The target is the regulatory protein RecX: MRRSTSRSTPAWPPRSPASTRGSRRPRSSPGAPAHVTPEQEQTAARVLDPAARFQHAIDLAYRYLGYRDRTVVELRRHLESKRVEPRTIDEVVAELQVQGYVDDARFAVRFAEDRRTLDAWGADRIERKLLQAGVSPEHIAAALAAQDGEEELDAAVALLRRRYRDAPETDRERERALGMLVRKGYALELAYDAVRAFERDRLVD

The starting design is a minibinder of 74 residues: NEFEIKRKEFPIFMLLRDIGYLLGYPGEDKQKEINELADKIIDEIKPEDYDKVIEKLKELKEELEKERKRRKKR

In silico complex, binder last:
Amino acid sequence: MRRSTSRSTPAWPPRSPASTRGSRRPRSSPGAPAHVTPEQEQTAARVLDPAARFQHAIDLAYRYLGYRDRTVVELRRHLESKRVEPRTIDEVVAELQVQGYVDDARFAVRFAEDRRTLDAWGADRIERKLLQAGVSPEHIAAALAAQDGEEELDAAVALLRRRYRDAPETDRERERALGMLVRKGYALELAYDAVRAFERDRLVD
Amino acid sequence: NEFEIKRKEFPIFMLLRDIGYLLGYPGEDKQKEINELADKIIDEIKPEDYDKVIEKLKELKEELEKERKRRKKR
Repeated sequence: MRRSTSRSTPAWPPRSPASTRGSRRPRSSPGAPAHVTPEQEQTAARVLDPAARFQHAIDLAYRYLGYRDRTVVELRRHLESKRVEPRTIDEVVAELQVQGYVDDARFAVRFAEDRRTLDAWGADRIERKLLQAGVSPEHIAAALAAQDGEEELDAAVALLRRRYRDAPETDRERERALGMLVRKGYALELAYDAVRAFERDRLVD
Repeated sequence: NEFEIKRKEFPIFMLLRDIGYLLGYPGEDKQKEINELADKIIDEIKPEDYDKVIEKLKELKEELEKERKRRKKR
């Protein structure tokens, strides 16, 4: 019950009335009694009931999400590595999506923006990495479509300006510039357009 | 235990991280720095104020998202 209403309530789990302490988190040892090992405690929780299994799994997920943004696939793989049951993984992932703490569309948009602006990646390389992270083709297409096509051409030209002082003068130099752009993820046709634009800019400037 | 305390603070932590991104702390490369700042901020919030802070941070995040869209429109 409490879990199903978290979207209409700002606080995702119910607040503990007594927990005002400043133990902020990266405490590595839960408050298990000293004579009970962590393995015994985890086994008991998994045998007891579905609510205890869910709570254990969502706490693992919160810790994992606390380090950085994750895709749904990354989150599922992490919970699998912790031996969480598939049914419980489904419930945890669904709840975190309702809470807005995992969102592949948002991940794809932020990833694409960061790789373009910080690393000058072209769309092909961005797409390959998002596929590897498990983002759906629909979310990838939407994230790339949100980028202006002129912005990708401008990014490729800017990369050429940073890498080369002068426009290519030989076929070999032109092929080298094209190859660099393709390795950064720019489609070959766009790479040709960028090199031509770079050559025109040097003639005018 | 630490899981229970973290669950009460987690919404604030995630909102601060999203806001940091929107304010120009780009992506994964700055996430450690943003996380450390968020932890320090949460330490200064009284637990009885968590719900009010969550509400205000959601409002701030929405406003920053709208401003980011305006800047992209020319």

All structures and outcomes that follow are computed, and none has been measured.

The binder lays the first of its three helices across the site. Its Phe10, Phe13 and Met14 cover a patch formed by target Tyr62, Gly66 and Tyr101, while its Arg17 reaches target Asp69 and the nearby backbone. Farther along, binder Asp18 and Tyr21 face a charged stretch of RecX that carries Arg110, Glu113 and Asp114. Each variant is built on, and compared with, the best design so far, called the parent.

We begin with alanine in place of Asp39, a residue of binder helix 2 with no lasting target contact. When you put this mutation into the binder, predicted affinity rises, and the variant becomes the parent. Ala39 makes no lasting contact either. The binder shifts on the target, but the contacts do not explain the gain.

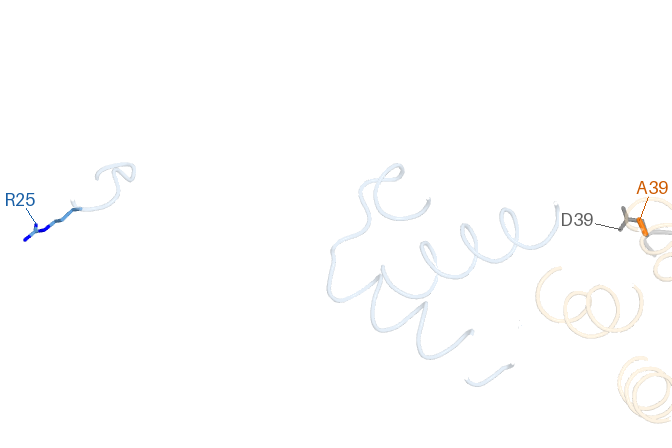
Alanine in place of Asp39, shown with target Arg25; the old side chain is gray, the new one orange and the target's residues blue. The close-ups each come from a single predicted structure, whose polar contacts are dashed; some don't hold up in repeat predictions, and the text doesn't count them.

Next come arginine in place of Tyr21, which in this parent rests against target Arg110, and lysine in place of Pro26, a loop residue lying on target Leu118. The pair greatly boosts predicted affinity, and both are carried forward. Arg21 still lies along Arg110 despite their like charges, hydrogen-bonds to its backbone, and forms salt bridges with target Glu113 and Asp114. Lys26 only grazes those acids and Leu118. Matching the acidic patch probably helps, though the credit cannot be divided between the mutations.

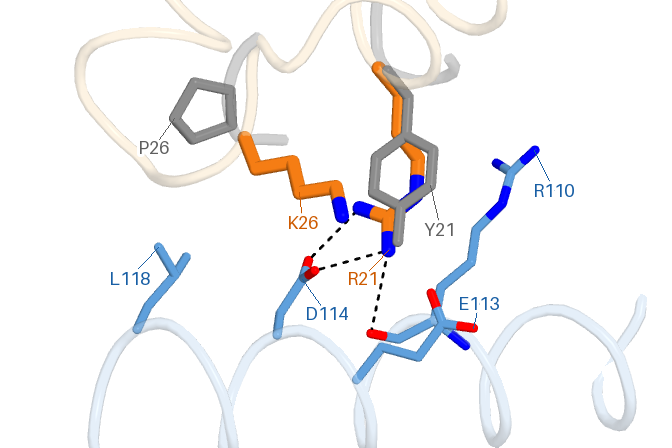
Arginine in place of Tyr21 and lysine in place of Pro26, with target Arg110, Glu113, Asp114 and Leu118, the old binder overlaid on the new pose.

Now take lysine in place of Glu4 and arginine in place of Glu9, at helix 1 positions that do not engage RecX. By the model's reckoning, this variant binds about as well as the parent, which stays. Neither new side chain finds a steady partner, so added positive charge alone seems insufficient.

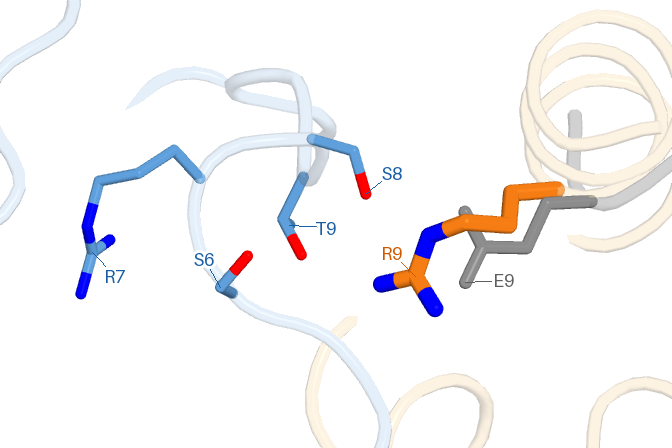
Arginine in place of Glu9, with target Ser6, Arg7, Ser8 and Thr9.

On the same helix, consider arginine in place of both Phe3 and Lys6, neither in regular contact with the target in this parent. When you make these mutations, predicted affinity roughly holds, and the parent is kept. Arg3 lies against target Gln55 and pairs with Asp59, Arg6 stays free, and binder Phe10 and Phe13 pick up target Trp12. Extra contacts need not make a better design, perhaps because an exposed salt bridge gains little over contact with water.

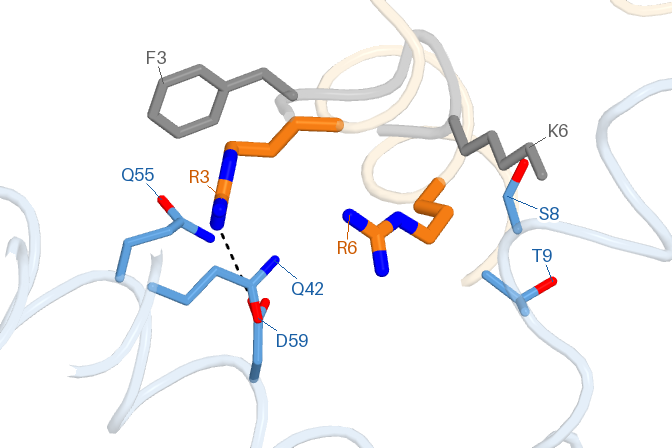
Arginine in place of Phe3 and Lys6, with target residues including Gln55 and Asp59, the old binder overlaid on the new pose.

In helix 2, we try tyrosine in place of Asn35, which hydrogen-bonds to the backbone of target Tyr67. The mutation compromises predicted affinity and is dropped. Tyr35 leans on target Gly66 but loses the hydrogen bond, and the shifted pose brings binder Lys6 near the like charge of target Arg63. A small amide appears to suit this backbone better than a bulky ring.

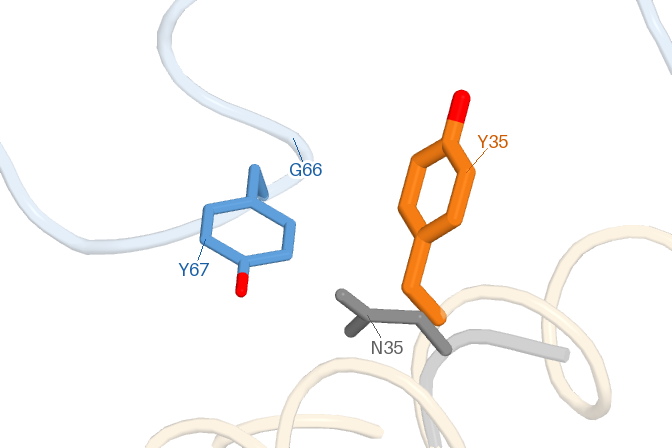
Tyrosine in place of Asn35, with target Gly66 and Tyr67.

The next variant has leucine in place of both Phe10 and Phe13. The first ring sits against target Tyr62, Leu65 and Tyr101, the second over Gly66. The model makes this a weaker binder than the parent, and it is set aside. The leucines keep the same partners, while binder Arg68 loses its salt bridge to target Glu113. Broad, flat rings may cover this surface better, although we cannot tell which position matters more.

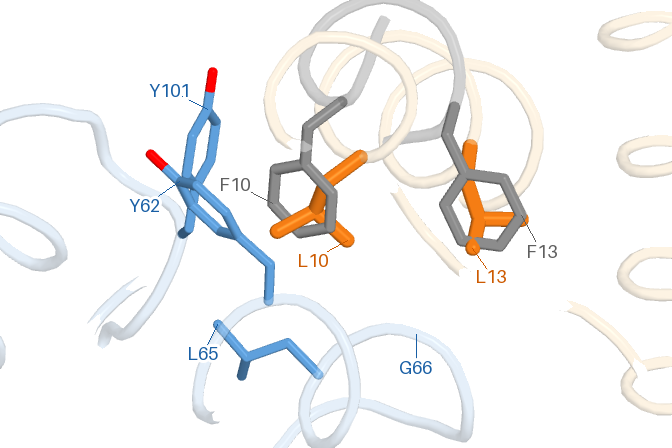
Leucine in place of Phe10 and Phe13, with target Tyr62, Leu65, Gly66 and Tyr101.

Consider serine in place of Glu9, which has no target partner, with histidine in place of Arg21, which bridges target Glu113 and Asp114. When you put these into the binder, predicted affinity falls, so the parent stands. Ser9 brushes target Trp12, which binder Lys6, Phe10 and Phe13 now also meet. His21 touches target Arg110 and hydrogen-bonds to Asp114, but forms no salt bridge. Shorter and mostly neutral, histidine is probably a poorer match for the acids.

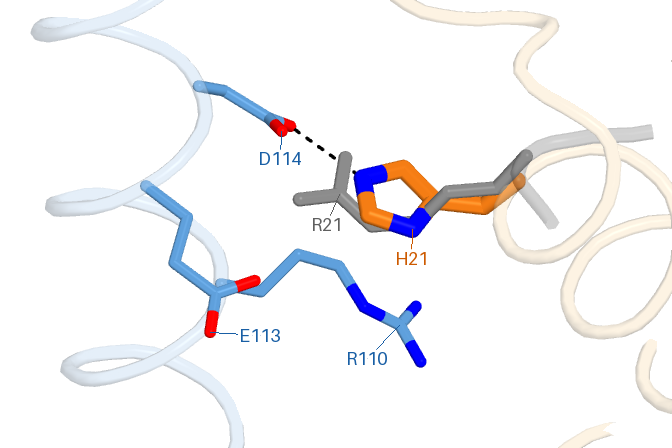
Histidine in place of Arg21, with target Arg110, Glu113 and Asp114.

Now we combine tryptophan in place of Asp18, the salt-bridge partner of target Arg110, with glutamine in place of Ala39, which lies off the interface. The pair severely compromises predicted affinity and is not kept. Trp18 rests on target Arg106 and Arg110, Gln39 stays unengaged, and binder Phe13 comes off target Gly66. Trading a charge pair for bulk is the likelier cause, though it is not tested alone.

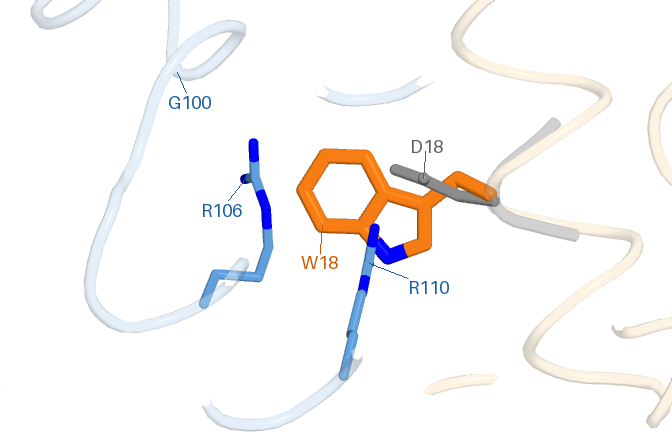
Tryptophan in place of Asp18, with target Gly100, Arg106 and Arg110.

Take methionine in place of Phe13, which covers target Gly66, and glutamate in place of Arg21, which engages target Arg110, Glu113 and Asp114. By the model's reckoning, this is a far weaker binder, and the parent remains. No reliable placement emerges, so there are no new contacts to read. Glutamate would plausibly be repelled by the target's acids, and losing the ring may add to the cost.

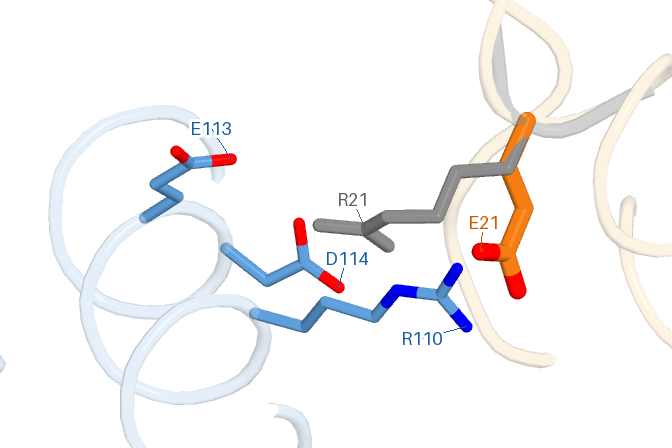
Glutamate in place of Arg21, with target Arg110, Glu113 and Asp114, the variant overlaid on the parent's pose.

Next are leucine in place of Arg17 and threonine in place of Lys26. Arg17 hydrogen-bonds to the backbone of target Leu65 and Gly66, lies against target Arg68 and pairs with Asp69, whereas Lys26 only skims the acidic patch. When you make both mutations, predicted affinity falls steeply, and neither is retained. The model cannot settle on a bound arrangement. Leucine can supply neither charge nor side-chain hydrogen bonds, which makes position 17 the main suspect.

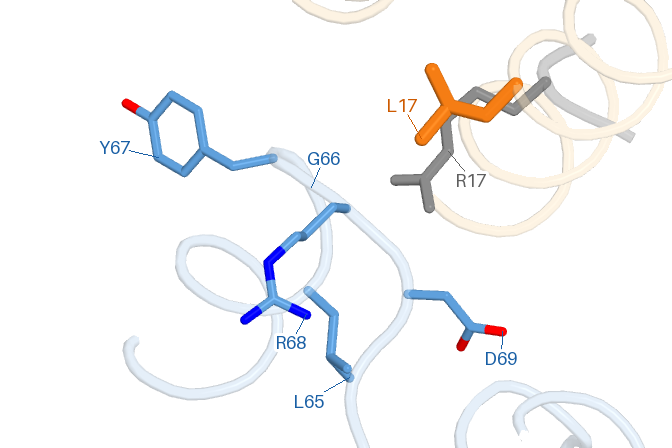
Leucine in place of Arg17, with target Leu65 through Asp69.

Another variant puts arginine in place of the unengaged Glu9 and proline back in place of Lys26, which lightly touches target Glu113, Asp114 and Leu118. These mutations lower predicted affinity and are left behind. Arg9 grazes target Trp12, Pro13 and Pro14, and Pro26 holds no contact. Since Arg9 was tolerated in an earlier pairing, Lys26 may contribute, perhaps through longer-range attraction to the acids.

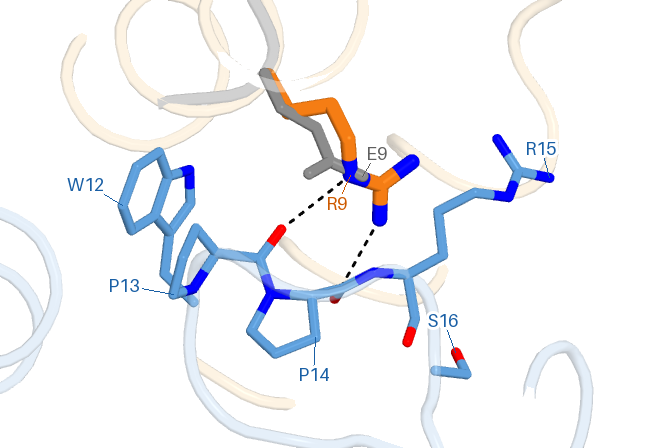
Arginine in place of Glu9, with target Trp12 through Ser16, the old binder overlaid on the new pose.

Early in helix 1, we try glutamate in place of Ile5, which has no stable contact with RecX. The model rates this variant a weaker binder than the parent, so isoleucine stays. The pose moves, but Glu5 also has no partner, and the contacts leave the loss unexplained.

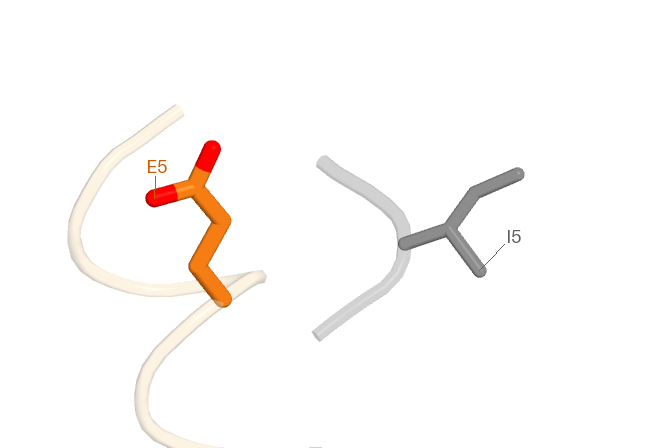
Glutamate in place of Ile5, the old binder overlaid on the new pose, with no target residue near enough to draw.

Now consider glutamine in place of Arg7, which brushes target Pro10, and alanine in place of Arg17, which holds target Asp69 and the neighbouring backbone. When you put these into the binder, predicted affinity drops sharply, and the parent is unchanged. The binder adopts a different pose, with Gln7 just reaching target Tyr62 and Ala17 out of steady contact. Both variants lacking Arg17 fare badly, suggesting an anchoring role, although each carries a second mutation.

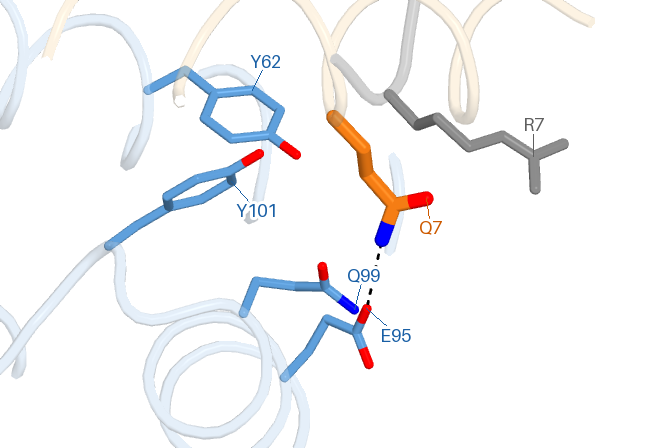
Glutamine in place of Arg7, with target Tyr62, Glu95, Gln99 and Tyr101, the old binder overlaid on the new pose.

The next pair is lysine in place of Pro11, which lightly touches target Tyr101, and arginine in place of Ala39, which has no partner. These mutations boost predicted affinity, and the variant becomes the parent. Lys11 only skims target Gln99 and Tyr101, and Arg39 remains free. Elsewhere, binder Phe3 settles on target Gln55, and binder Lys6 forms a salt bridge with target Asp59. Proline interrupts helical hydrogen bonding, so removing it may let helix 1 seat better, but Arg39 could also contribute.

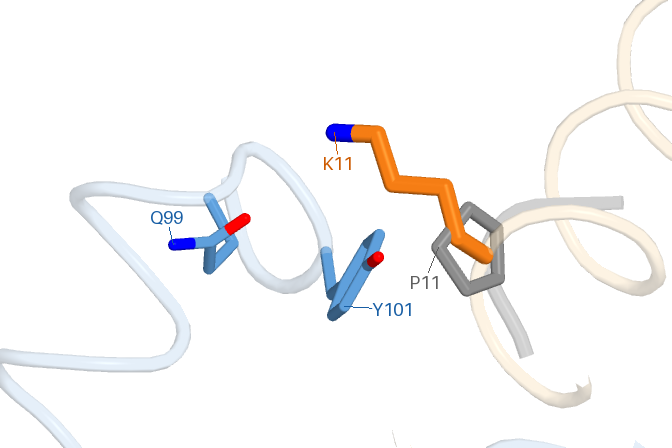
Lysine in place of Pro11, with target Gln99 and Tyr101.

On this parent we put glutamine in place of Lys11, at the edge of target Gln99 and Tyr101, and isoleucine in place of Arg21, the partner of target Glu113 and Asp114. By the model's reckoning, the variant binds far more weakly, and it is discarded. Gln11 still grazes Tyr101, but Ile21 loses hold of the target, and binder Asp18 parts from target Arg110. A short nonpolar side chain at 21 probably undoes this network of charges.

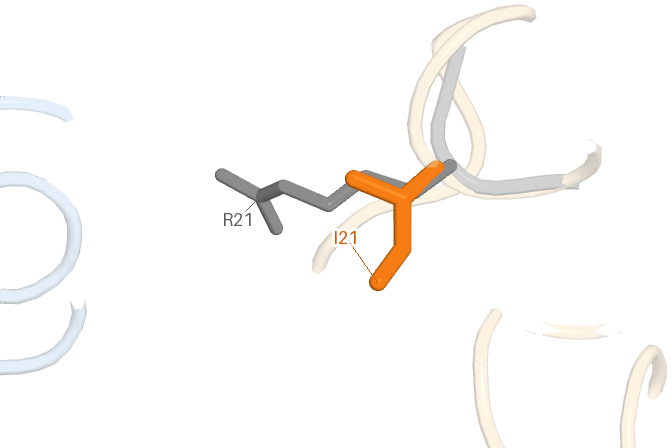
Isoleucine in place of Arg21, the old binder overlaid on the new pose, with no target residue near enough to draw.

Take aspartate in place of Phe10, which sits on target Tyr62, Leu65 and Tyr101, and tyrosine in place of Asn35, which now hydrogen-bonds to the backbone of target Gly66 and Tyr67. When you introduce both, predicted affinity plunges, so the parent stays. The modelled complex is too uncertain to interpret. Tyr35 was already unfavorable alone, and a carboxylate on a hydrophobic patch likely adds a penalty for shedding water.

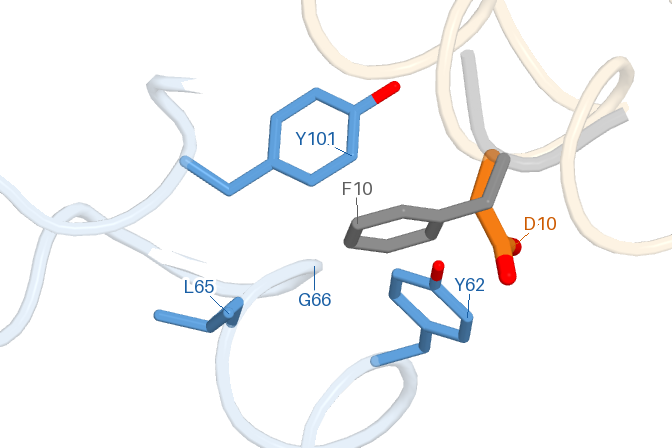
Aspartate in place of Phe10, with target Tyr62, Leu65, Gly66 and Tyr101.

In the binder's loop, consider tyrosine in place of Gly27, which makes glancing contact with target Asp114 and Leu118. The mutation compromises predicted affinity and is not adopted. Tyr27 does rest against Leu118, so the contacts give no clear reason. The loop may need a backbone shape that glycine adopts more easily.

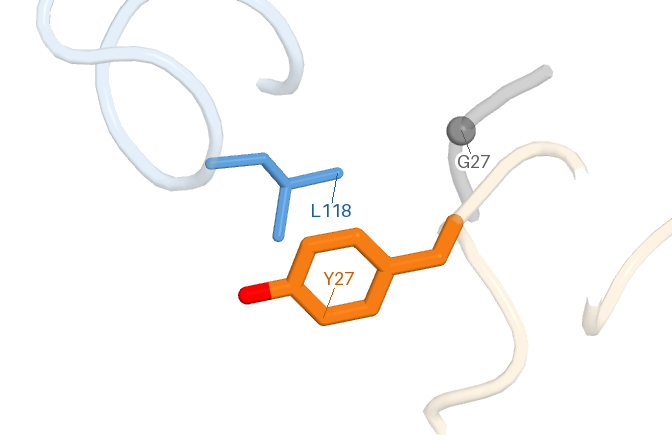
Tyrosine in place of Gly27, with target Leu118.

Now take arginine in place of Glu2, which has no target partner, and valine in place of Phe10, the ring against target Tyr62, Leu65 and Tyr101. The model judges this a far weaker binder, and the parent is retained. Arg2 stays free, Val10 keeps the tyrosines but loses Leu65, and binder Arg7 moves onto target Gln99 and Tyr101. Valine is probably too small for the patch, in keeping with the other replacements of Phe10, though none is tested alone.

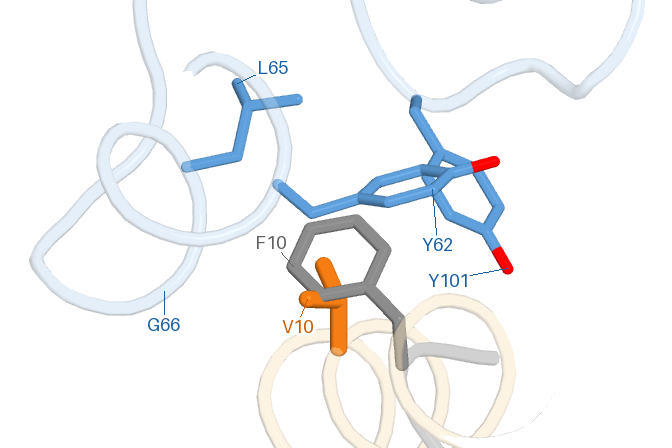
Valine in place of Phe10, with target Tyr62, Leu65, Gly66 and Tyr101.

The best design overall carries lysine in place of Pro11 and Pro26, and arginine in place of Tyr21 and Asp39. It is predicted to bind far better than the starting design, with a confidently modelled interface. Its sequence is: NEFEIKRKEFKIFMLLRDIGRLLGYKGEDKQKEINELARKIIDEIKPEDYDKVIEKLKELKEELEKERKRRKKR

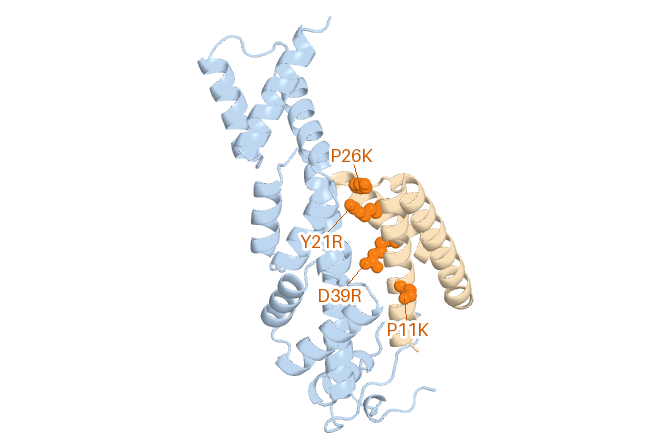
The whole final complex, with RecX pale blue, the binder pale orange and the side chains that differ from the start as orange spheres.

What, then, does RecX want from a binder? The predictions favor a helix with a hydrophobic section followed by a charged one. In the first, they prefer aromatic rings, Phe10 against target Tyr62, Leu65 and Tyr101 and Phe13 over target Gly66, alongside binder Met14, which is never varied. In the second, they favor Arg17 for target Asp69 and the adjacent backbone, Asp18 for target Arg110, and a long, positive Arg21 for target Glu113 and Asp114.

Around this core, the favored binder offers the small amide of Asn35 to the backbone of target Gly66 and Tyr67, and pairs its own Lys6 and Arg68 with target Asp59 and Glu113, respectively. It keeps Ile5 and Gly27 and, more tentatively, has lysine instead of proline at 11 and 26 and no acid at 39. The predictions argue against shrinking or charging the aromatic positions, removing the arginine at 17 or 21, and placing large rings at 18, 27 or 35.